The starting design is a 123-residue nanobody modelled against a DUF427 domain-containing protein.

Target sequence: MLDPRTFPRPPALQQIKKTILIKFPGPNGQTIASTDRAYWVLETYHPPTYYLPPASIKLNLTSTPRRTFCEWKGVANYFTFNTPSGEAVDSRAWTYNEPTPAFADIKGYVSFYADPRWECYVDGELVEPQPGDFYGGWMTSDIVRKSVKGAPGTRGW

Starting nanobody: EVQLLESGGGEVQPGGSLRLSCAASGFTFSSYAMSWYRQAPGKQREWVSTITIAGYTFYAESVKGRFTISRDNAKNTLYLQMSSLRAEDTAVYYCARFNDGKFDLDDLSKIVWGQGTLVTVKP

A model of the two together, with the target as the first chain:
Amino acid sequence: MLDPRTFPRPPALQQIKKTILIKFPGPNGQTIASTDRAYWVLETYHPPTYYLPPASIKLNLTSTPRRTFCEWKGVANYFTFNTPSGEAVDSRAWTYNEPTPAFADIKGYVSFYADPRWECYVDGELVEPQPGDFYGGWMTSDIVRKSVKGAPGTRGW
Amino acid sequence: EVQLLESGGGEVQPGGSLRLSCAASGFTFSSYAMSWYRQAPGKQREWVSTITIAGYTFYAESVKGRFTISRDNAKNTLYLQMSSLRAEDTAVYYCARFNDGKFDLDDLSKIVWGQGTLVTVKP
């Protein structure tokens, strides 16, 4: 079991050998990304956030002006893309174009929120989003759920 | 109570320089990333620069190479050294404190603001 309460602060960056697949829904859904060369970021009270090599991304991602700041990683830039039905998806994928030195290995890597409009898999397990859509962490069955921010009553953690 | 007080604004010729200061009180200054924002007349408030707790600096593309953010934790003071000023830099400049974790540079509702200091670059 992975317990986010024990994850480090400052966050750890590690390359992982897990197979990551993001695809549109259904057995024949279009692949968004597939890799076994992802990194994950482990930070206290968050499920892992997965960062995928840009070469593994099979969609055209368009930059948006939206930016967020992480004191550990730097400025995140966000993307838009379209679903197969033509729906525009805004700011549900991001990258660090100029990360801090500790996170240099994920420069240009792309991370995705879990979202009902696509399916995210870790070693074949369908991912659930982090509660409250906080941080974009991916919930898998090996994560201690009560140790994750975003549920009611976790605001002060 | 958290308070942020900006100073150093004024009128300047194109190509000139100004140094803005922000005196902070009511919190442990050294434990927070600090930012500058600006708001030109008739425009939305926009992010200018951030300095992390560890001292890493980040800049909006429009000011990169001309502005330098710095901090003095012993004096609880944030600075913005502005050089090569242009007419489009005319704005009220705001000191900003962000809370821990991730924060949206465009979600202004979670930011503690100063009162602002006016910078006018003459045409």
């Amino acid at each position: 079991m992975l317990d986010p309460r024990t994850f480090p602060r400052p966050p750890a960056l590690q390359q992982i050998k897990k197979t990551i697949l993001i695809k549109f829904p259904g057995p024949n859904g279009q692949t968004i990304a597939s890799t076994d060369r992802a990194y994950w970021v482990l930070e206290t009270y968050h499920p892992p956030t997965y960062y995928l090599p840009p070469a593994s991304i099979k969609l055209n991602l368009t930059s948006t002006p939206r930016r967020t700041f992480c004191e550990w990683k730097g400025v995140a830039n966000y993307f838009t893309f379209n679903t197969p039905s033509g729906e525009a998806v805004d700011s549900r994928a991001w990258t660090y174009n100029e990360p801090t030195p500790a996170f240099a290995d994920i420069k240009g890597y792309v991370s995705f929120y879990a979202d009902p409009r696509w399916e995210c898999y870790v070693d074949g397990e369908l991912v659930e989003p982090q509660p409250g859509d906080f941080y974009g962490g991916w919930m898998t069955s090996d994560i201690v759920r009560k140790s994750v921010k975003g549920a009611p009553g976790t605001r002060g953690w | 109570e958290v308070q942020l007080l900006e100073s150093g604004g004024g009128e300047v010729q194109p190509g000139g320089s100004l140094r803005l200061s922000c005196a902070a009180s009511g919190f442990t200054f050294s434990s927070y990333a600090m930012s500058w924002y600006r708001q030109a007349p008739g425009k939305q408030r926009e992010w200018v620069s951030t300095i992390t707790i560890a001292g890493y600096t980040f800049y909006a593309e429009s000011v990169k190479g001309r502005f330098t953010i710095s901090r003095d934790n012993a004096k609880n003071t944030l600075y913005l050294q502005m050089s090569s000023l242009r007419a489009e830099d005319t704005a009220v400049y705001y000191c900003a404190r962000f809370n821990d974790g991730k924060f949206d540079l465009d979600d202004l509702s979670k930011i503690v603001w100063g009162q602002g200091t006016l910078v006018t670059v003459k045409p």

Numbering runs sequentially along each chain, without an antibody scheme. The binder's CDR3 lies alongside a target strand, with Phe103 and Leu105 making backbone hydrogen bonds to target Phe69 and Arg67, respectively. Binder Ala33, Thr50, Thr52 and Phe58 gather around that same phenylalanine, while binder Tyr56 rests on a target loop at Thr100 and Pro101. Salt bridges join binder Asp104 to target Arg66 and binder Lys64 to target Glu98.

All structures and binding effects here come from computed models of the complex, not from measurement. Each trial mutates the baseline, meaning the best binder so far, and only an improvement replaces it.

Trial 1 makes Thr52Ser in CDR2, where the threonine touches target Phe69. Predicted affinity increases greatly over the starting design. Ser52 keeps the contact, and the backbone of binder Ala54 gains a hydrogen bond to target Glu71. Serine retains the hydroxyl but lacks threonine's methyl group, which probably lets the loop settle closer to the target. The mutation is carried forward.

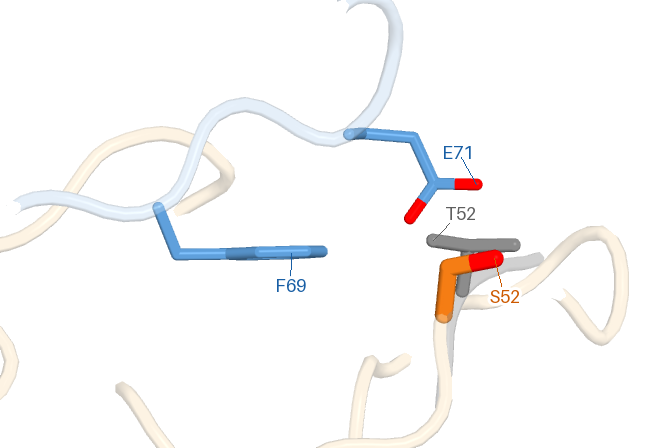
Thr52Ser beside target Phe69 and Glu71, with the old side chain gray, the new one orange and target residues blue. Dashes in these pictures mark polar contacts in a single prediction; some don't hold up in repeat predictions, and the text doesn't count them.

Trial 2 pairs Thr57Ala in CDR2 with Phe103Tyr in CDR3. Thr57 has no steady target contact, whereas Phe103 both hydrogen-bonds to and leans against target Phe69. The result is a predicted gain in binding over the baseline, and both mutations are kept. Tyr103 makes the same contacts as before and Ala57 makes no steady ones, so the contacts neither explain the gain nor assign it to one mutation.

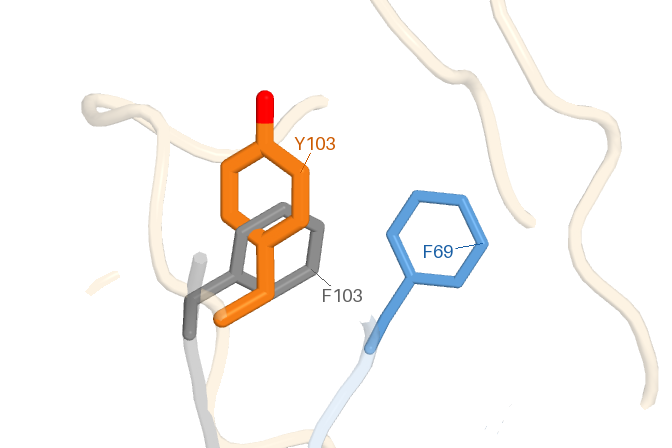
Phe103Tyr next to target Phe69.

Trial 3 combines Phe58Met and Leu105Phe. Phe58 in CDR2 covers target Phe69, Gly74 and Val75, and Leu105 in CDR3 nestles among target Arg67, Thr68, Phe69 and Val75. This variant is expected to bind far less tightly than the baseline. The model cannot place it reliably, leaving no new contacts to interpret. Losing one ring and crowding in another may both disturb the fit.

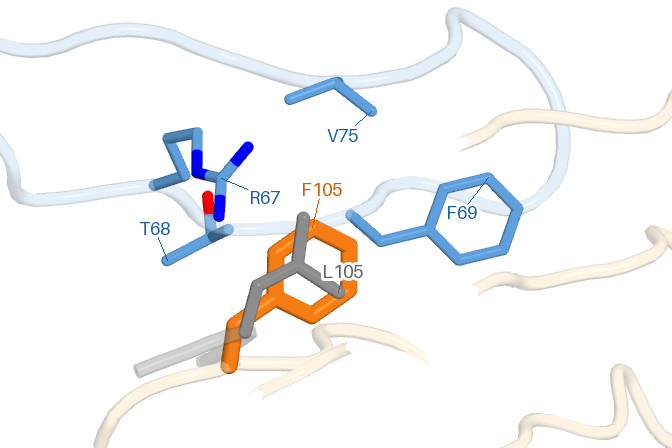
Leu105Phe among target Arg67, Thr68, Phe69 and Val75.

Trial 4 introduces Tyr56Glu and Phe58Arg, replacing the CDR2 rings that lie over target Thr100 and Pro101 and over Phe69, Gly74 and Val75. The modelled pair associates less readily than the baseline. Glu56 loses target Pro101, Arg58 loses target Phe69, and binder Trp47 leaves target Arg67. New hydrogen bonds, from Arg58 to the target's Glu98 backbone and from binder Ser52 to target Glu71, apparently cannot repay the lost nonpolar contact.

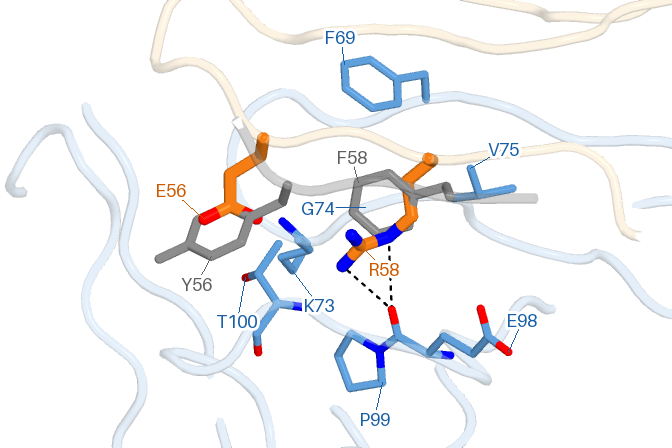
Phe58Arg and Tyr56Glu with target residues including Phe69, Val75, Glu98 and Thr100.

Trial 5 makes Ala54Asn and Phe58Gln in CDR2. The Ala54 backbone bonds to target Glu71, and Phe58 meets target Phe69, Gly74 and Val75. Computed affinity falls far below the baseline. Asn54 loses the Glu71 bond and only grazes target Trp72. Gln58 bonds to the target's Val75 backbone but, like arginine, misses Phe69. This suggests that a polar group substitutes poorly for the ring, although either mutation could be responsible.

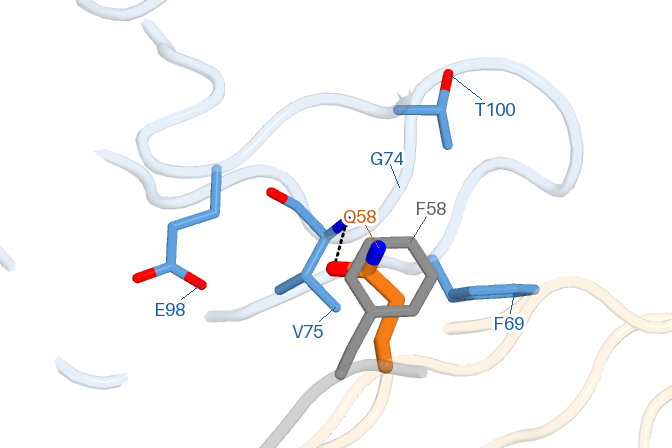
Phe58Gln near target Phe69, Gly74 and Val75.

Trial 6 changes CDR3 with Gly101Leu and Lys102Tyr. Both old residues merely brush target Phe69, and the lysine also skims target Tyr113 and Tyr135. For binding, the prediction is a gain over the baseline. Leu101 lies against target Glu71 and pairs with its backbone, while Tyr102 rests on target Thr68 and Tyr135. Binder Phe98 takes over from Tyr103 in pressing against target Phe69, and binder Asp106 loses a bond to the target's Arg67 backbone. Longer backbone pairing and fuller surface coverage plausibly explain the gain, and the two mutations join the baseline together.

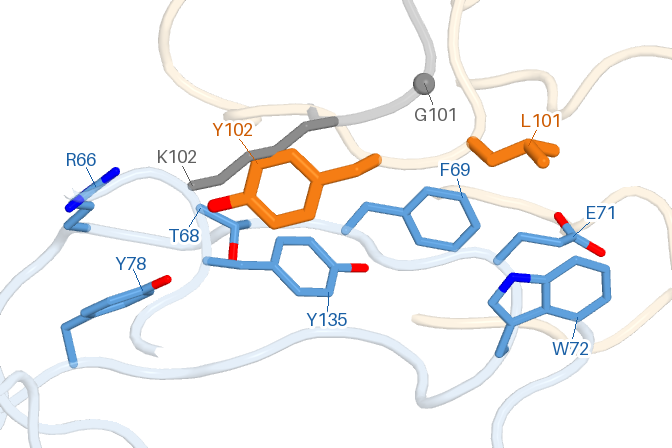
Lys102Tyr and Gly101Leu with target residues including Thr68, Phe69, Glu71 and Tyr135.

Trial 7 tests Ile53Asn and Ala54Tyr. Both CDR2 positions hold target Glu71 through their backbones, and Ile53 also leans on it. The variant is predicted to bind far less tightly than the baseline. Both bonds vanish, Asn53 scarcely reaches Glu71, and Tyr54 lies against target Trp72. Binder Leu101 also loses its Glu71 bond, and Ser52 its contact with target Phe69. The mutations probably distort the loop that cradles the glutamate.

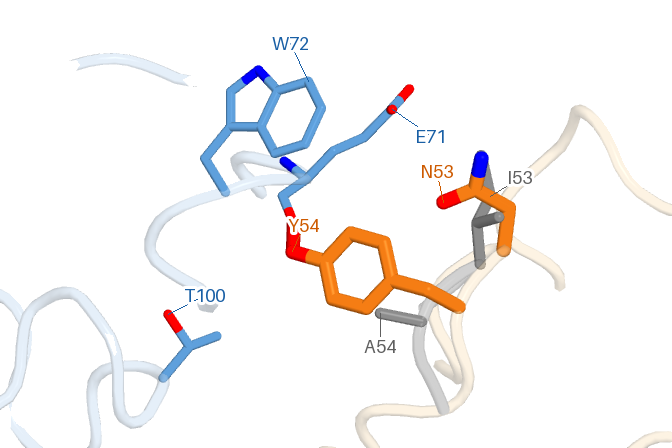
Ala54Tyr and Ile53Asn near target Glu71, Trp72 and Thr100.

Trial 8 brings Leu101Lys and Asp106Glu into CDR3. Leu101 pairs with target Glu71, and Asp106 forms a salt bridge with target Arg67. In the model, this variant associates about as readily as the baseline, which stays. Lys101 keeps the backbone bond and reaches target Trp72, while Glu106 keeps the salt bridge and touches target Arg66. Preserving the existing interactions seems to count for more than adding these peripheral ones.

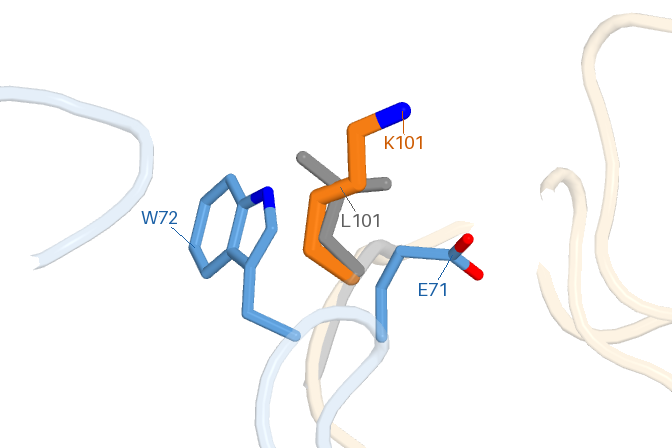
Leu101Lys beside target Glu71 and Trp72.

Trial 9 couples Leu101Lys with Tyr103Asn, at positions that pair with the backbones of target Glu71 and Phe69. Predicted affinity roughly matches the baseline, so neither is adopted. Both hydrogen bonds survive, and Lys101 again meets target Trp72. Because these bonds use main-chain atoms, the positions can probably accept quite different side chains.

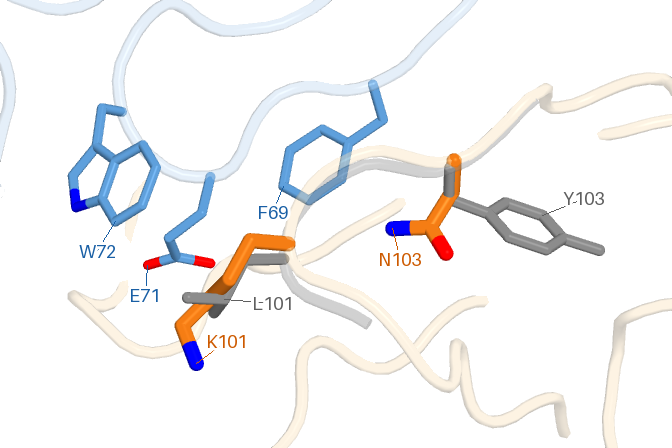
Leu101Lys and Tyr103Asn along target Phe69, Glu71 and Trp72.

Trial 10 makes Ala33Arg in CDR1 and Asp104Ser in CDR3. Ala33 touches target Phe69, while Asp104 bridges to target Arg66 and contacts Thr68. The computed result is a large loss of binding relative to the baseline. Arg33 retains Phe69 and gains a salt bridge with target Glu71, but Ser104 loses the Arg66 bridge. Binder Phe98 and Leu101 also stop resting against target Phe69 and Glu71. The missing negative charge, crowding by arginine, or both may be at fault.

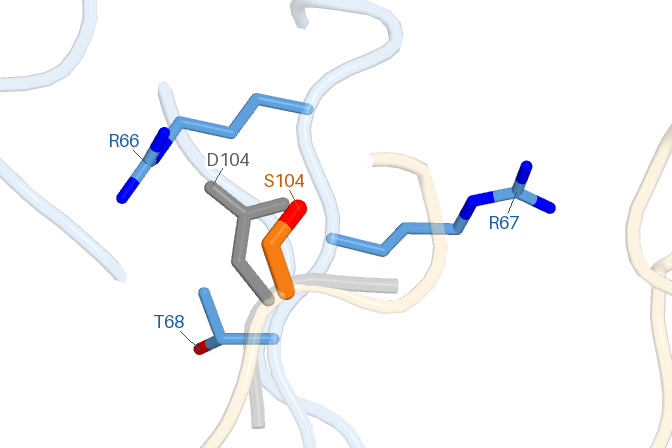
Asp104Ser facing target Arg66, Arg67 and Thr68.

Trial 11 combines Tyr56Trp and Leu105Asp. Tyr56 lies over target Thr100 and Pro101, and Leu105 sits among target Arg67, Thr68, Phe69 and Val75. This variant is expected to hold the target far less tightly than the baseline. Trp56 preserves the loop contacts. Asp105 keeps the backbone bond and adds a salt bridge to Arg67, but abandons the other neighbours, and binder Asp106 switches its bridge to target Arg66. The likeliest cost is placing a water-loving carboxylate in a largely nonpolar site.

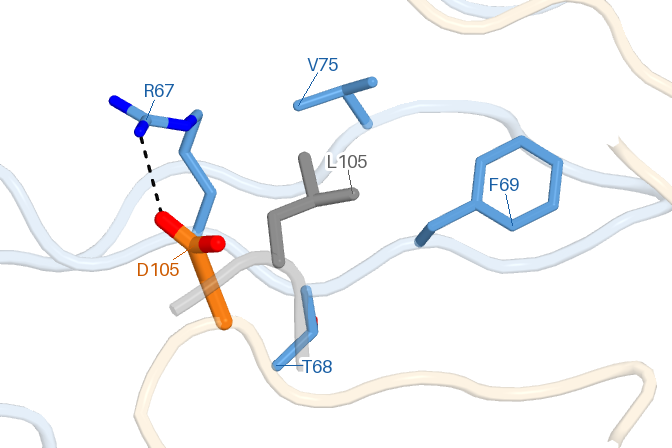
Leu105Asp with target Arg67, Thr68, Phe69 and Val75.

Trial 12 introduces Tyr102Val and Leu105Gln, replacing the ring on target Thr68 and Tyr135 and the leucine beside target Phe69 and Val75. The modelled complex forms far less readily than with the baseline. Val102 touches target Cys70 instead of the ring's partners. Gln105 retains its backbone bond to target Arg67 but otherwise meets only Phe69. Reduced packing at both positions is the probable cause.

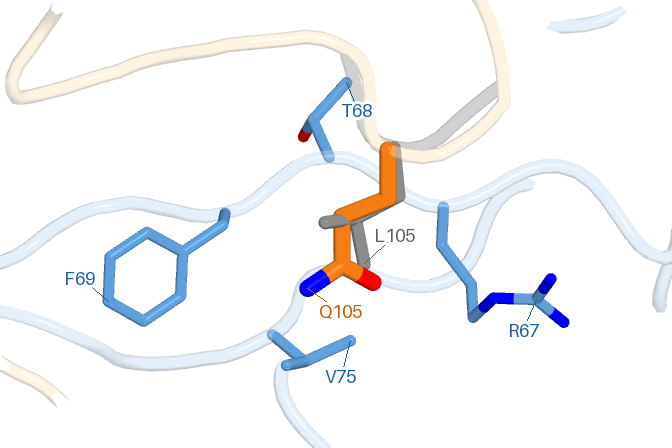
Leu105Gln amid target Arg67, Thr68, Phe69 and Val75.

Trial 13 tests Asp104Ser and Leu105Pro, where the old residues supply the salt bridge to target Arg66 and the backbone bond to target Arg67. Predicted affinity drops steeply from the baseline. Ser104 finds the Arg67 backbone, but both original interactions disappear, and Pro105 falls short of target Phe69 and Val75. Proline has no backbone amide hydrogen to donate and fits strands poorly, which likely compounds the loss of charge.

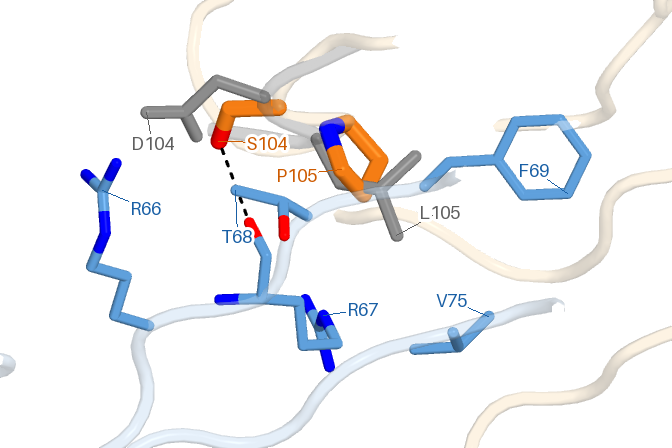
Leu105Pro and Asp104Ser with target Arg66 through Phe69 and Val75.

Trial 14 pairs Tyr56Lys with Tyr103Leu. Tyr56 covers target Thr100 and Pro101, and Tyr103 bonds to the target's Phe69 backbone. Binding shows a predicted loss relative to the baseline. Leu103 keeps its bond, whereas Lys56 makes only glancing contact with Pro101. Since position 103 tolerates asparagine in trial 9, the missing ring at 56 is the likelier cause: aromatic faces stack well on proline.

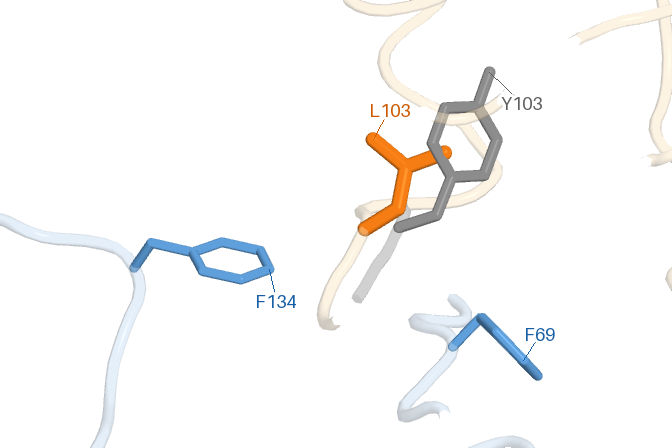
Tyr103Leu near target Phe69 and Phe134.

Trial 15 makes Tyr103Phe, restoring the starting residue where tyrosine pairs with the backbone of target Phe69. Taken alone, this mutation is expected to leave binding about as tight as the baseline's, and it is not adopted. Phe103 keeps the bond and replaces binder Phe98 against Phe69. The hydroxyl thus seems dispensable here. The gain in trial 2 may owe something to Thr57Ala, or may depend on the earlier CDR3 sequence.

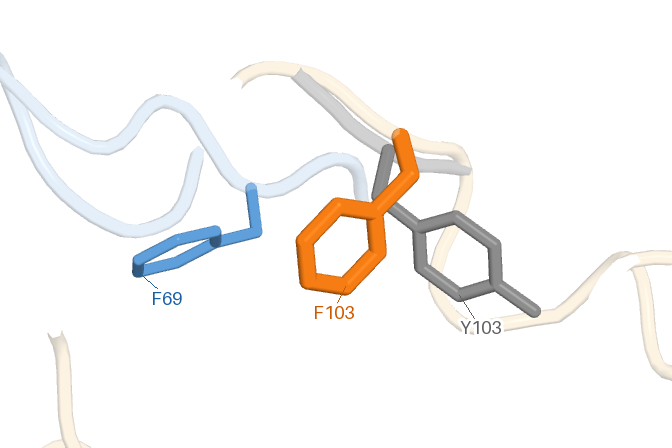
Tyr103Phe beside target Phe69.

Trial 16 combines Tyr102Asn and Leu105Trp. Tyr102 contacts target Thr68 and Tyr135, and Leu105 bonds to target Arg67 while touching Thr68, Phe69 and Val75. The variant is predicted to associate far less readily than the baseline. Asn102 hydrogen-bonds to target Glu43 and touches Cys70 and Tyr135. Trp105 still reaches Phe69 and Val75 but loses the backbone bond, and binder Asp106 loses its bridge to Arg67. The bulky indole may pry CDR3 from the strand, though its effect is not isolated.

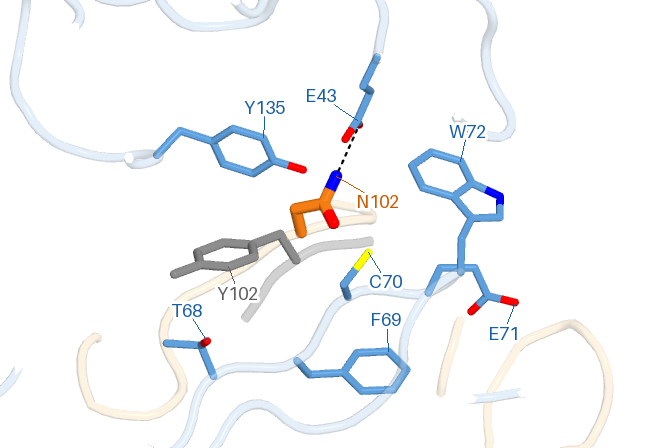
Tyr102Asn with target residues including Glu43, Thr68, Cys70 and Tyr135.

The best design overall is the trial 6 variant, which carries Thr52Ser, Thr57Ala, Gly101Leu, Lys102Tyr and Phe103Tyr. Its interface is modelled with confidence, and its predicted binding is far better than the starting design's.

Final nanobody: EVQLLESGGGEVQPGGSLRLSCAASGFTFSSYAMSWYRQAPGKQREWVSTISIAGYAFYAESVKGRFTISRDNAKNTLYLQMSSLRAEDTAVYYCARFNDLYYDLDDLSKIVWGQGTLVTVKP

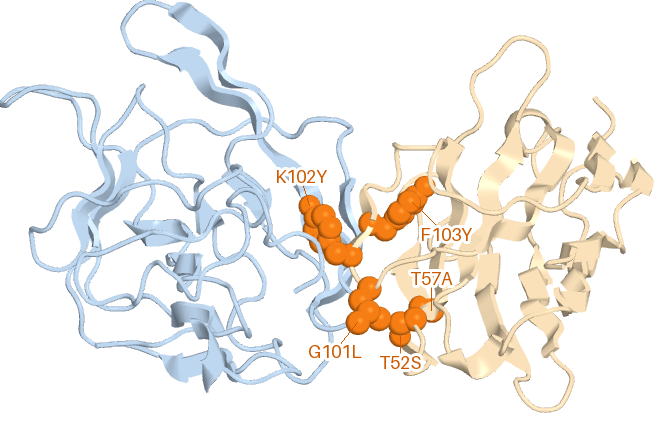
The final complex, with the target pale blue, the binder pale orange and side chains that differ from the start as orange spheres.

The predictions favor a binder that pairs its CDR3 backbone with target Arg67, Phe69 and Glu71 and surrounds Phe69 with mostly nonpolar contacts. On the binder, that means leucine at 105, phenylalanine at 58 and small residues at 33 and 52, with Ser52 the only improvement traced to a single mutation. Ile53 and Ala54 present their backbones to target Glu71, aromatic rings at 56 and 102 cover target Pro101 and Tyr135, and acidic residues at 104 and 106 meet target Arg66 and Arg67. Binder positions 101 and 103 appear to work mainly through their backbones and allow more variety.

The changes to avoid come from paired mutations, so individual blame remains an inference. The predictions disfavor polar, aromatic or proline residues at binder position 105, replacing the rings at 56, 58 or 102, enlarging 33 or 54, and removing the charge at 104. In these models, an added hydrogen bond or salt bridge does not rescue a variant that gives up close packing or backbone pairing.